Researcher: The site centres on a proline in a loop beside a helix of the target, a DUF3168 domain-containing protein from Sphingomonas. The binder is a nanobody, numbered sequentially along its chain.

Target: MIEAKLTSLLRTVCPSVFPVNAPQGVKAPFVIYSRVSTTRLRDFDGPTGNAMPTFRVDVYALDFDLARSLASSIRKKLDGYSDDTLDDCQLVNEQDLSDLTNNVALTRINLEFKVSHKE

Starting binder: QVQLQESGGGLVQAGGSLRLSCAASGRTSSITMMGWFRKAPGKEREFVAAIVLESGLTYYADSVKGRFAFSRDNAKNTVYLQMNSLKPEDTAVYYCVARLAAYAYSESEESYKYWGQGTQVTVSS

Structure prediction before any mutation:
Amino acid sequence: MIEAKLTSLLRTVCPSVFPVNAPQGVKAPFVIYSRVSTTRLRDFDGPTGNAMPTFRVDVYALDFDLARSLASSIRKKLDGYSDDTLDDCQLVNEQDLSDLTNNVALTRINLEFKVSHKE
Amino acid sequence: QVQLQESGGGLVQAGGSLRLSCAASGRTSSITMMGWFRKAPGKEREFVAAIVLESGLTYYADSVKGRFAFSRDNAKNTVYLQMNSLKPEDTAVYYCVARLAAYAYSESEESYKYWGQGTQVTVSS
């Protein structure tokens, strides 16, 4: 549910969005997302039904300017986002990286978002 | 309901340029990509180019890469295809297309829900 929402938002920026791993043969640019942790909130009465997963979002592109532009668009789309299903989405980290795939150097930009929602 | 209106087609000599425009109207908020397909006589419709409206990310068929440039206006209601270095092989009816965010990227015509009526581009030798 929350992953489907994240996929939908990311596809407004880049249509090649995949969980965890890119399929073989996918050409840049593409976006990979994965959940890296989840905090579930509790009180004296037990679970509150609120969860705060952290998602890693990686943008891959052959061109640095393109990767930066896509990362900027993702940041603008997601940072501070809320709706009926998603209470908040906070950018908590952004890092420029590089990667080598099949002897082709790709620019990789990692963004991390902490998402708050009711399960 | 989305309506797409093409303009800018015509007759041009080989090596020349044309600029196609497509204006979207109706329930446009659900559209994530707009693009162009073309149909030449005796050939199947083929993907030409597409643009992601929110980010400006562009895609091109190999046959037009480097010669065609896709862009959009700031309101994102109109997209443009600048066609340079035109060849007789580019002669076709060009259709503006639009799609929703429901699926991953695709160059398949079945992925595009809305189609314009088409505009003729003719490149003479």
């Amino acid at each position: 549910m929350i992953e489907a929402k994240l996929t939908s938002l990311l596809r407004t920026v880049c249509p090649s969005v995949f969980p965890v791993n890119a399929p073989q043969g996918v050409k840049a640019p593409f976006v990979i997302y994965s959940r890296v942790s989840t905090t579930r909130l509790r009180d004296f009465d037990g679970p509150t039904g609120n969860a705060m997963p952290t998602f890693r979002v990686d943008v891959y592109a052959l061109d640095f300017d393109l990767a930066r532009s896509l990362a900027s668009s993702i940041r603008k789309k997601l940072d501070g986002y809320s709706d009926d299903t998603l209470d908040d989405c906070q950018l908590v980290n952004e890092q420029d990286l590089s990667d080598l795939t099949n002897n082709v150097a790709l620019t990789r930009i990692n963004l991390e978002f902490k998402v708050s929602h009711k399960e | 309901q989305v309506q797409l209106q093409e303009s800018g087609g015509g007759l041009v000599q080989a090596g020349g340029s044309l600029r196609l425009s497509c204006a979207a109207s109706g329930r446009t908020s659900s559209i994530t990509m707009m693009g162009w397909f073309r149909k030449a006589p005796g050939k199947e419709r083929e993907f030409v180019a597409a643009i992601v409206l929110e980010s400006g990310l562009t895609y091109y068929a190999d046959s037009v890469k480097g010669r065609f440039a896709f862009s959009r206006d700031n309101a994102k209601n109109t997209v443009y295809l600048q066609m340079n270095s035109l060849k007789p092989e580019d002669t076709a009816v060009y259709y503006c297309v639009a799609r929703l965010a429901a699926y991953a990227y695709s160059e398949s015509e079945e992925s595009y829900k809305y189609w314009g009526q088409g505009t003729q581009v003719t490149v003479s030798s």

Modeller: All structures and effects on binding here are computed estimates, not measurements. That proline, target Pro15, initially meets binder Met33 in CDR1, Val52 and Tyr59 in CDR2, and Tyr105 in CDR3.

Researcher: Where does Tyr103 to Ser, in CDR3, land relative to the starting design?

Modeller: Above it in the predictions, becoming the current lead. Both side chains only graze target Arg11, so the ring apparently contributes little. Binder Thr32 gains contact with target Thr12, perhaps because the loops settle differently.

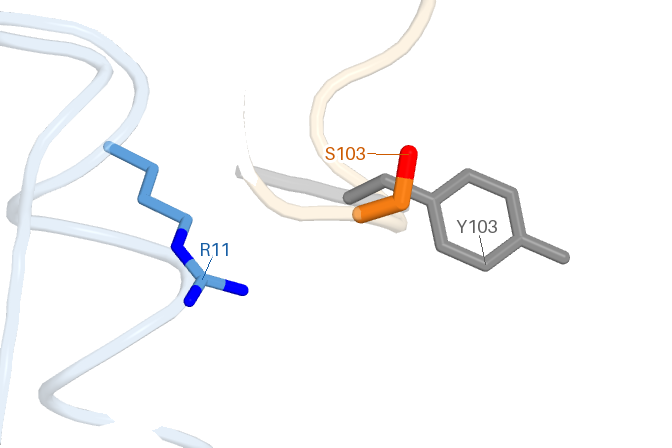
Tyr103 to Ser near Arg11, with the old side chain gray, the new one orange and target residues blue. Each close-up shows one of several predicted models, with close polar atoms joined by dashes; the text follows the consensus of the predictions, so the two can differ.

Researcher: How does Ser106 to Val, also in CDR3, stack up against the current lead?

Modeller: Ahead on predicted binding, so it is kept. Serine has no stable contact, whereas valine rests on target Pro15, plausibly a good nonpolar match for the ring. Binder Ala102 also gains target Arg11, while Thr32 loses its packing on target Thr12 and Tyr105 on target Pro15.

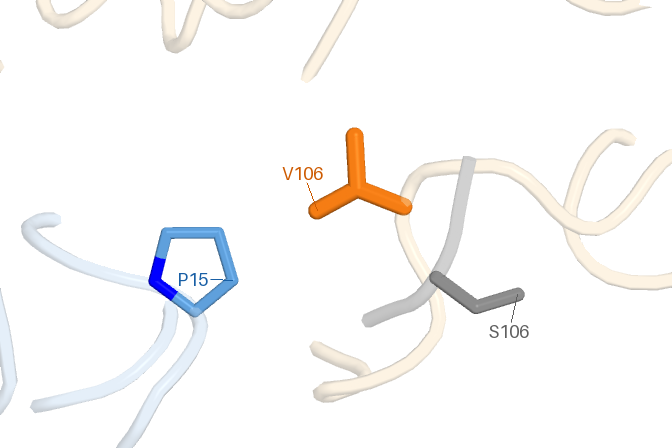
Ser106 to Val beside target Pro15.

Researcher: Would Ala104 to Ile make it bind any differently?

Modeller: Essentially no differently in the model, so alanine stays. This CDR3 residue goes from brushing target Arg11 and Pro15 to packing against Arg11, without evident benefit.

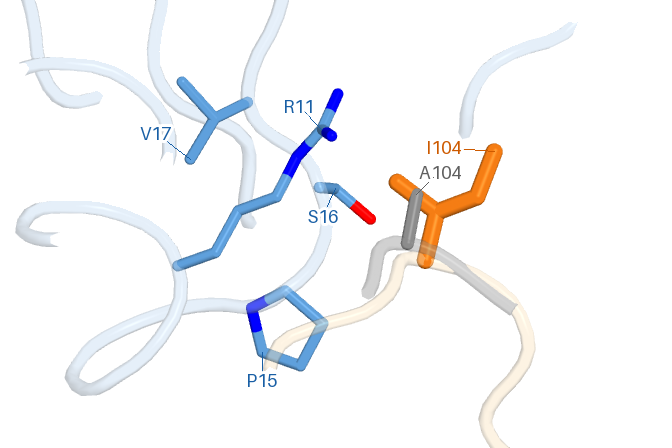
Ala104 to Ile with target Arg11, Pro15, Ser16 and Val17.

Researcher: Does Ser55 to Gln, in CDR2, improve binding, or is it a liability?

Modeller: It's a severe predicted liability. Serine nestles against target Val13 and hydrogen-bonds to its backbone. The mutant has no reliable placement, and glutamine may be too long for that bond.

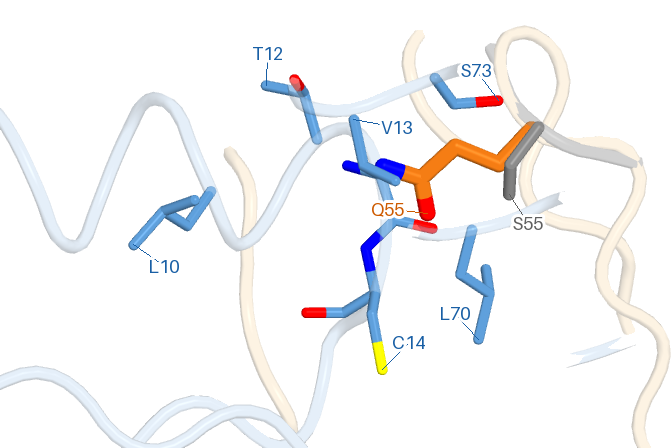
Ser55 to Gln, overlaid on the earlier pose, near target Val13, Leu70 and Ser73.

Researcher: Would Val52 to Ile be a stronger or a weaker candidate?

Modeller: Much weaker, the prediction suggests. Valine lies against target Val13 and Pro15, and with isoleucine the binding arrangement becomes uncertain. Both are hydrophobic, so exact shape probably matters.

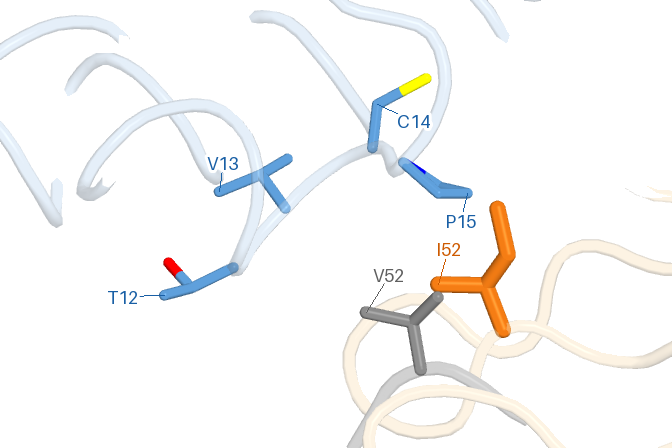
Val52 to Ile beside target Val13 and Pro15.

Researcher: Where does Tyr59 to Leu land?

Modeller: Far below the current lead, as modelled. Tyrosine covers target Pro15, and the mutant cannot be placed with confidence. Aromatic faces pair well with proline rings, which leucine may not reproduce.

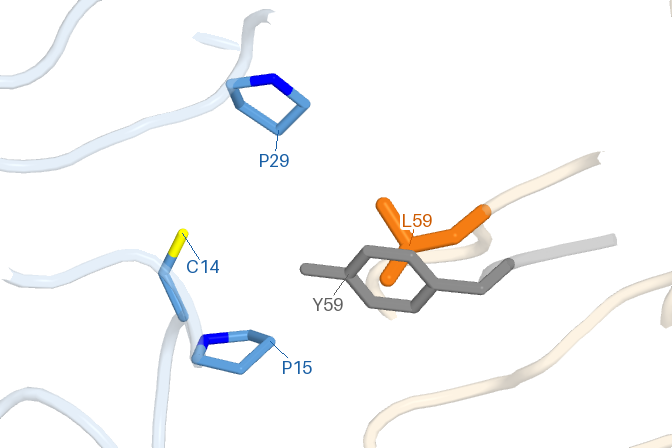
Tyr59 to Leu with target Cys14, Pro15 and Pro29.

Researcher: How does a mutant combining Ser55 to Lys, Tyr59 to Ser, Ser103 to Ile and Val106 to Ile stack up?

Modeller: Far behind in the predictions, with no dependable pose. It replaces the serine bonded to target Val13, two residues packed against target Pro15, and one skimming Arg11 and Pro15. No single mutation can be blamed.

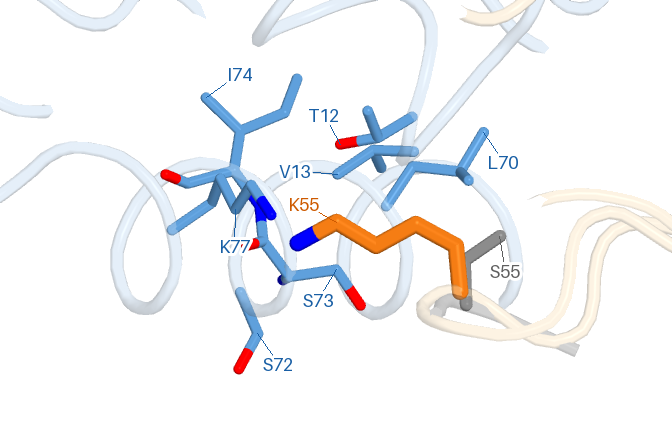
Ser55 to Lys, overlaid on the earlier pose, near target Val13, Ser73 and Lys77.

Researcher: Would Leu57 to Tyr, Tyr59 to Leu, Ala102 to Thr and Ala104 to Gly together change binding?

Modeller: Yes, it is expected to be much weaker, and the pose is unresolved. In the current lead, CDR2's Leu57 fits among target Cys14, Pro29, Leu66 and Leu70, while the alanines sit by target Arg11. Tyr59 to Leu is very damaging alone, so this says little about the others.

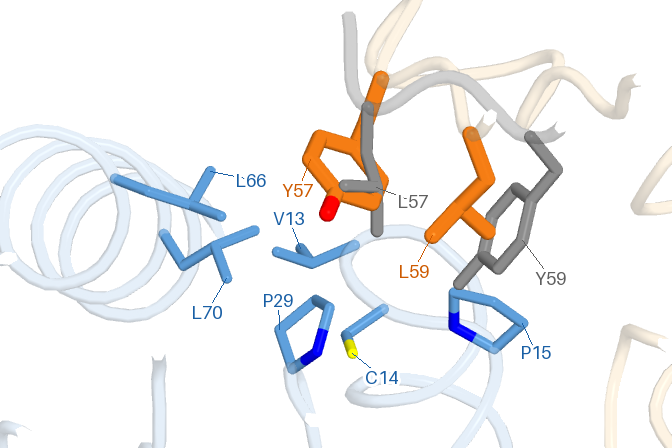
Leu57 to Tyr and Tyr59 to Leu near target Pro15, Pro29, Leu66 and Leu70.

Researcher: Does Glu109 to Pro help or hurt?

Modeller: Neither; it is computed to be neutral and is not kept. Neither residue makes lasting contact with the target, and this part of CDR3 seems to tolerate a stiffer backbone.

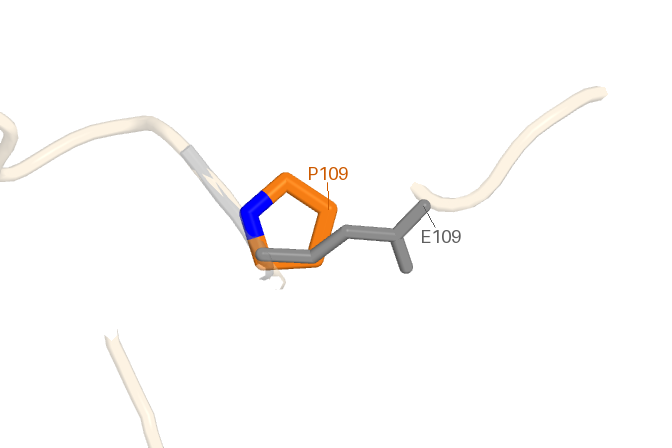
Glu109 to Pro, with no target residue close enough to draw.

Researcher: Would Ala104 to Gly alone be stronger or weaker?

Modeller: Weaker, by prediction. The light touch on target Arg11 and Pro15 disappears, and binder Ala102 loses Arg11, although Thr32 regains target Thr12. Since alanine and isoleucine perform alike, having a side chain here may help steady the loop.

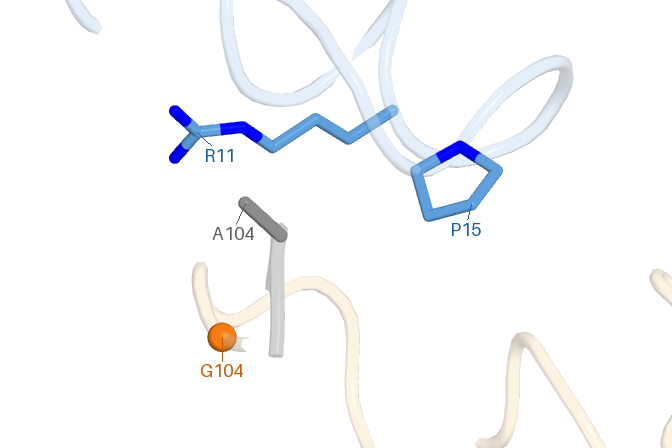
Ala104 to Gly near target Arg11 and Pro15.

Researcher: Where does Ala102 to Lys land?

Modeller: Below the current lead in the model. Alanine packs against target Arg11, but lysine hardly reaches it, possibly because like charges repel. Other contacts appear without compensating: binder Thr32 with target Thr12, binder Ala101 with target Arg11, and a salt bridge from binder Glu54 to target Lys77.

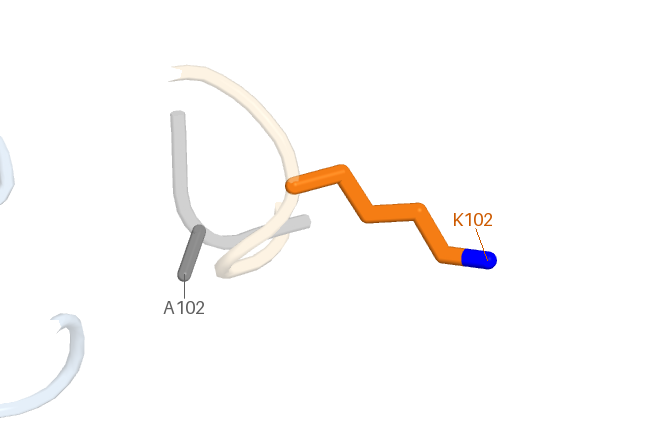
Ala102 to Lys, with the old binder overlaid on the new pose and no target residue close enough to draw.

Researcher: How does Leu57 to Val stack up?

Modeller: Far behind on predicted binding, with no trustworthy placement. Leucine spans the nonpolar patch of target Cys14, Pro29, Leu66 and Leu70, and valine probably lacks the reach and shape to fill it.

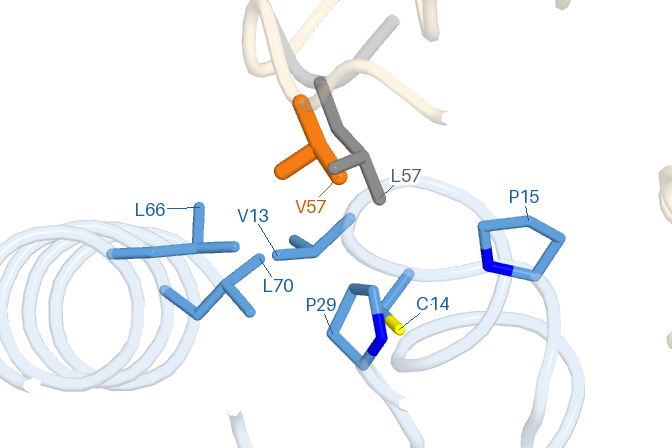
Leu57 to Val facing target Cys14, Pro29, Leu66 and Leu70.

Researcher: Would Leu57 to Phe, Tyr59 to Trp, Ala102 to Gly and Ser103 to Trp together alter binding?

Modeller: Yes, it is predicted to be far weaker, with no settled pose. Larger rings might crowd the Leu57 patch and target Pro15, while glycine removes the methyl resting on target Arg11. Their effects cannot be separated.

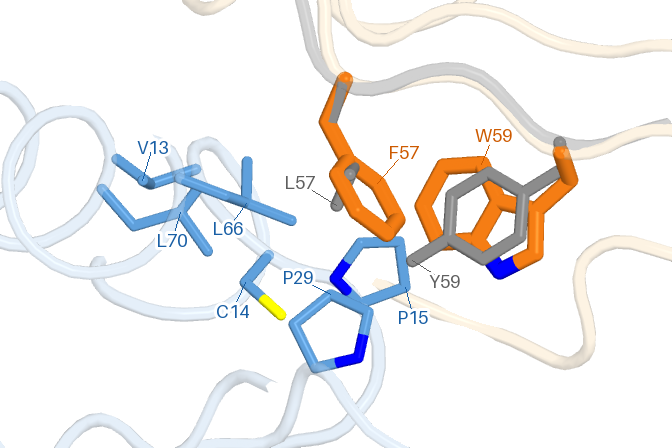
Leu57 to Phe and Tyr59 to Trp, overlaid on the earlier pose, near target Pro15, Pro29, Leu66 and Leu70.

Researcher: Is Thr32 to Tyr, in CDR1, an improvement or a liability?

Modeller: A major liability, as computed. Threonine only skims target Thr12, yet the mutant has no convincing pose. There may be too little room for a ring.

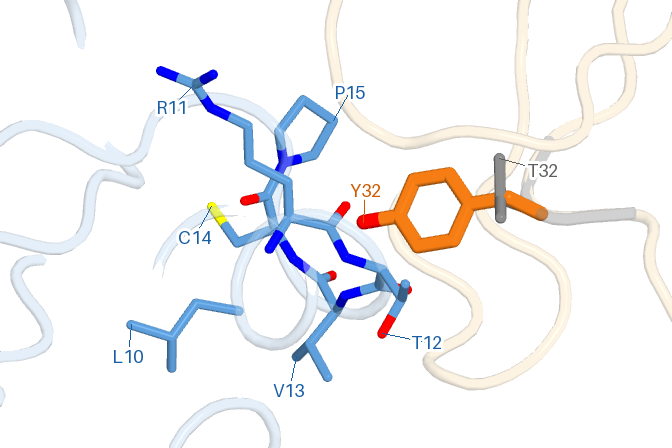
Thr32 to Tyr, overlaid on the earlier pose, near target Arg11, Thr12 and Val13.

Researcher: Would Ser55 to Asn be stronger or weaker?

Modeller: Much weaker, it seems from the model, and its placement is uncertain. Asparagine can form hydrogen bonds, but like glutamine it may be too big to take serine's place against the backbone of target Val13.

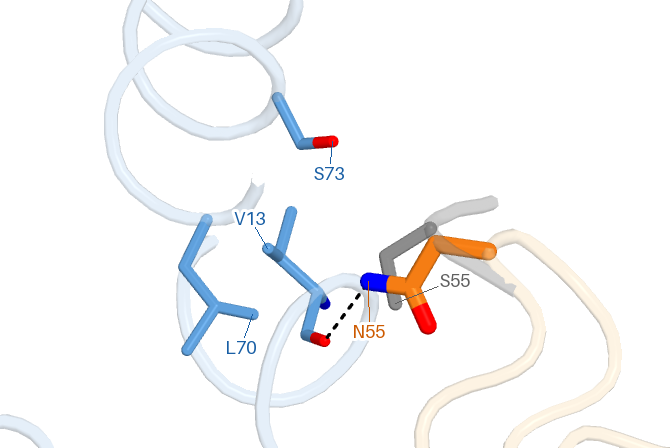
Ser55 to Asn with target Val13, Leu70 and Ser73.

Researcher: Where does Val52 to Asp land?

Modeller: Far below in the predictions, without a credible pose. Burying a charge against target Val13 and Pro15 is probably costly. Together with the isoleucine result, this suggests the position needs both nonpolar character and a close fit.

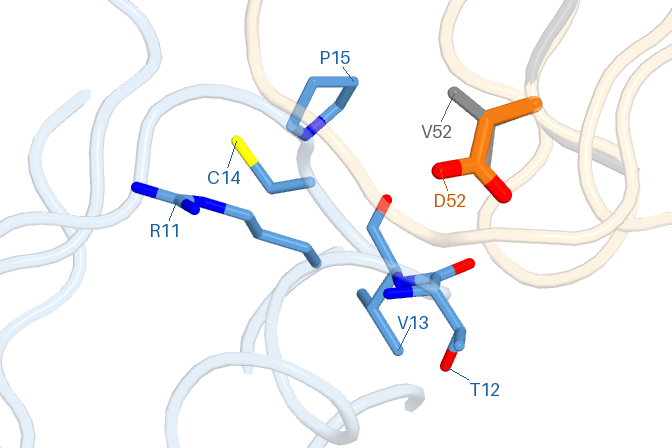
Val52 to Asp, overlaid on the earlier pose, near target Val13 and Pro15.

Researcher: How does a mutant with Thr32 to Ile, Leu53 to Met, Ala102 to Val and Ala104 to Ile stack up?

Modeller: Ahead on predicted binding, and all four are kept. Binder Ile32 packs on the target Thr12 that threonine only skims. Val102 retains target Arg11 and adds Thr12, and Ile104 settles against Arg11. Position 53 in CDR2 has no persistent contact either way. Branched nonpolar side chains plausibly suit arginine's hydrocarbon stem and threonine's methyl, but no one mutation earns the credit, and Ala104 to Ile alone is neutral.

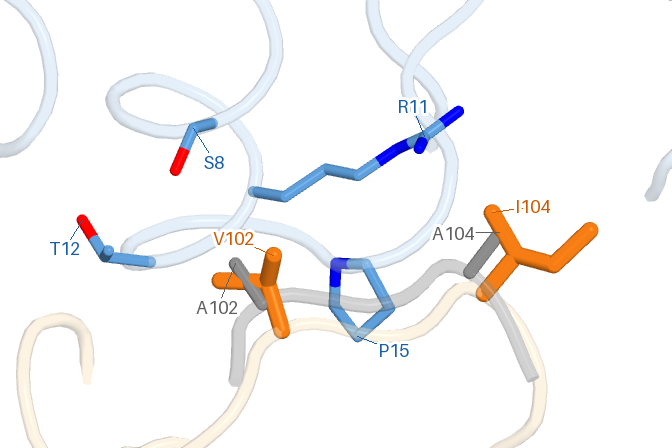
Ala102 to Val and Ala104 to Ile with target Ser8, Arg11, Thr12 and Pro15.

Researcher: Which design is best overall?

Modeller: That one, which also carries Tyr103 to Ser and Ser106 to Val. It is predicted to bind far better than the start, with a confidently modelled interface.

Final binder: QVQLQESGGGLVQAGGSLRLSCAASGRTSSIIMMGWFRKAPGKEREFVAAIVMESGLTYYADSVKGRFAFSRDNAKNTVYLQMNSLKPEDTAVYYCVARLAVSIYVESEESYKYWGQGTQVTVSS

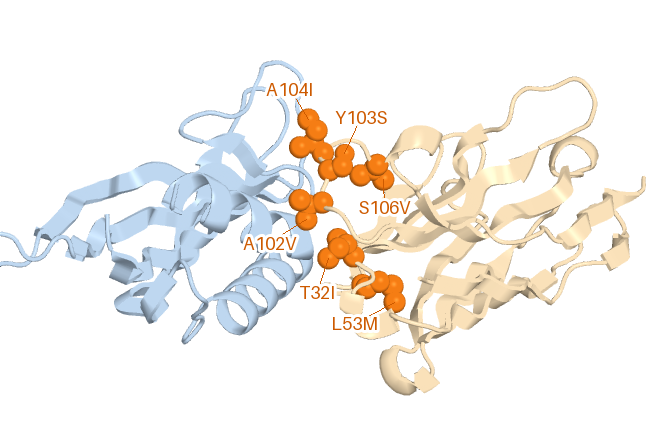
The final complex, with the target pale blue, the binder pale orange and side chains that differ from the start as orange spheres.

Researcher: What does this target want from a binder?

Modeller: The predictions favor preserving the CDR2 core: a compact Val52 on target Val13 and Pro15, a small Ser55 bonded to the Val13 backbone, Leu57 in the patch around target Leu66 and Leu70, and Tyr59 over Pro15. Binder Met33 and Val106 complete the nonpolar cover of that proline. Along the helix, they favor moderate nonpolar side chains at binder positions 32, 102 and 104, taken together, against target Arg11 and Thr12, and serine over tyrosine at 103. They disfavor tyrosine at 32, lysine at 102, glycine at 104, and every replacement tried in the CDR2 core, even conservative ones.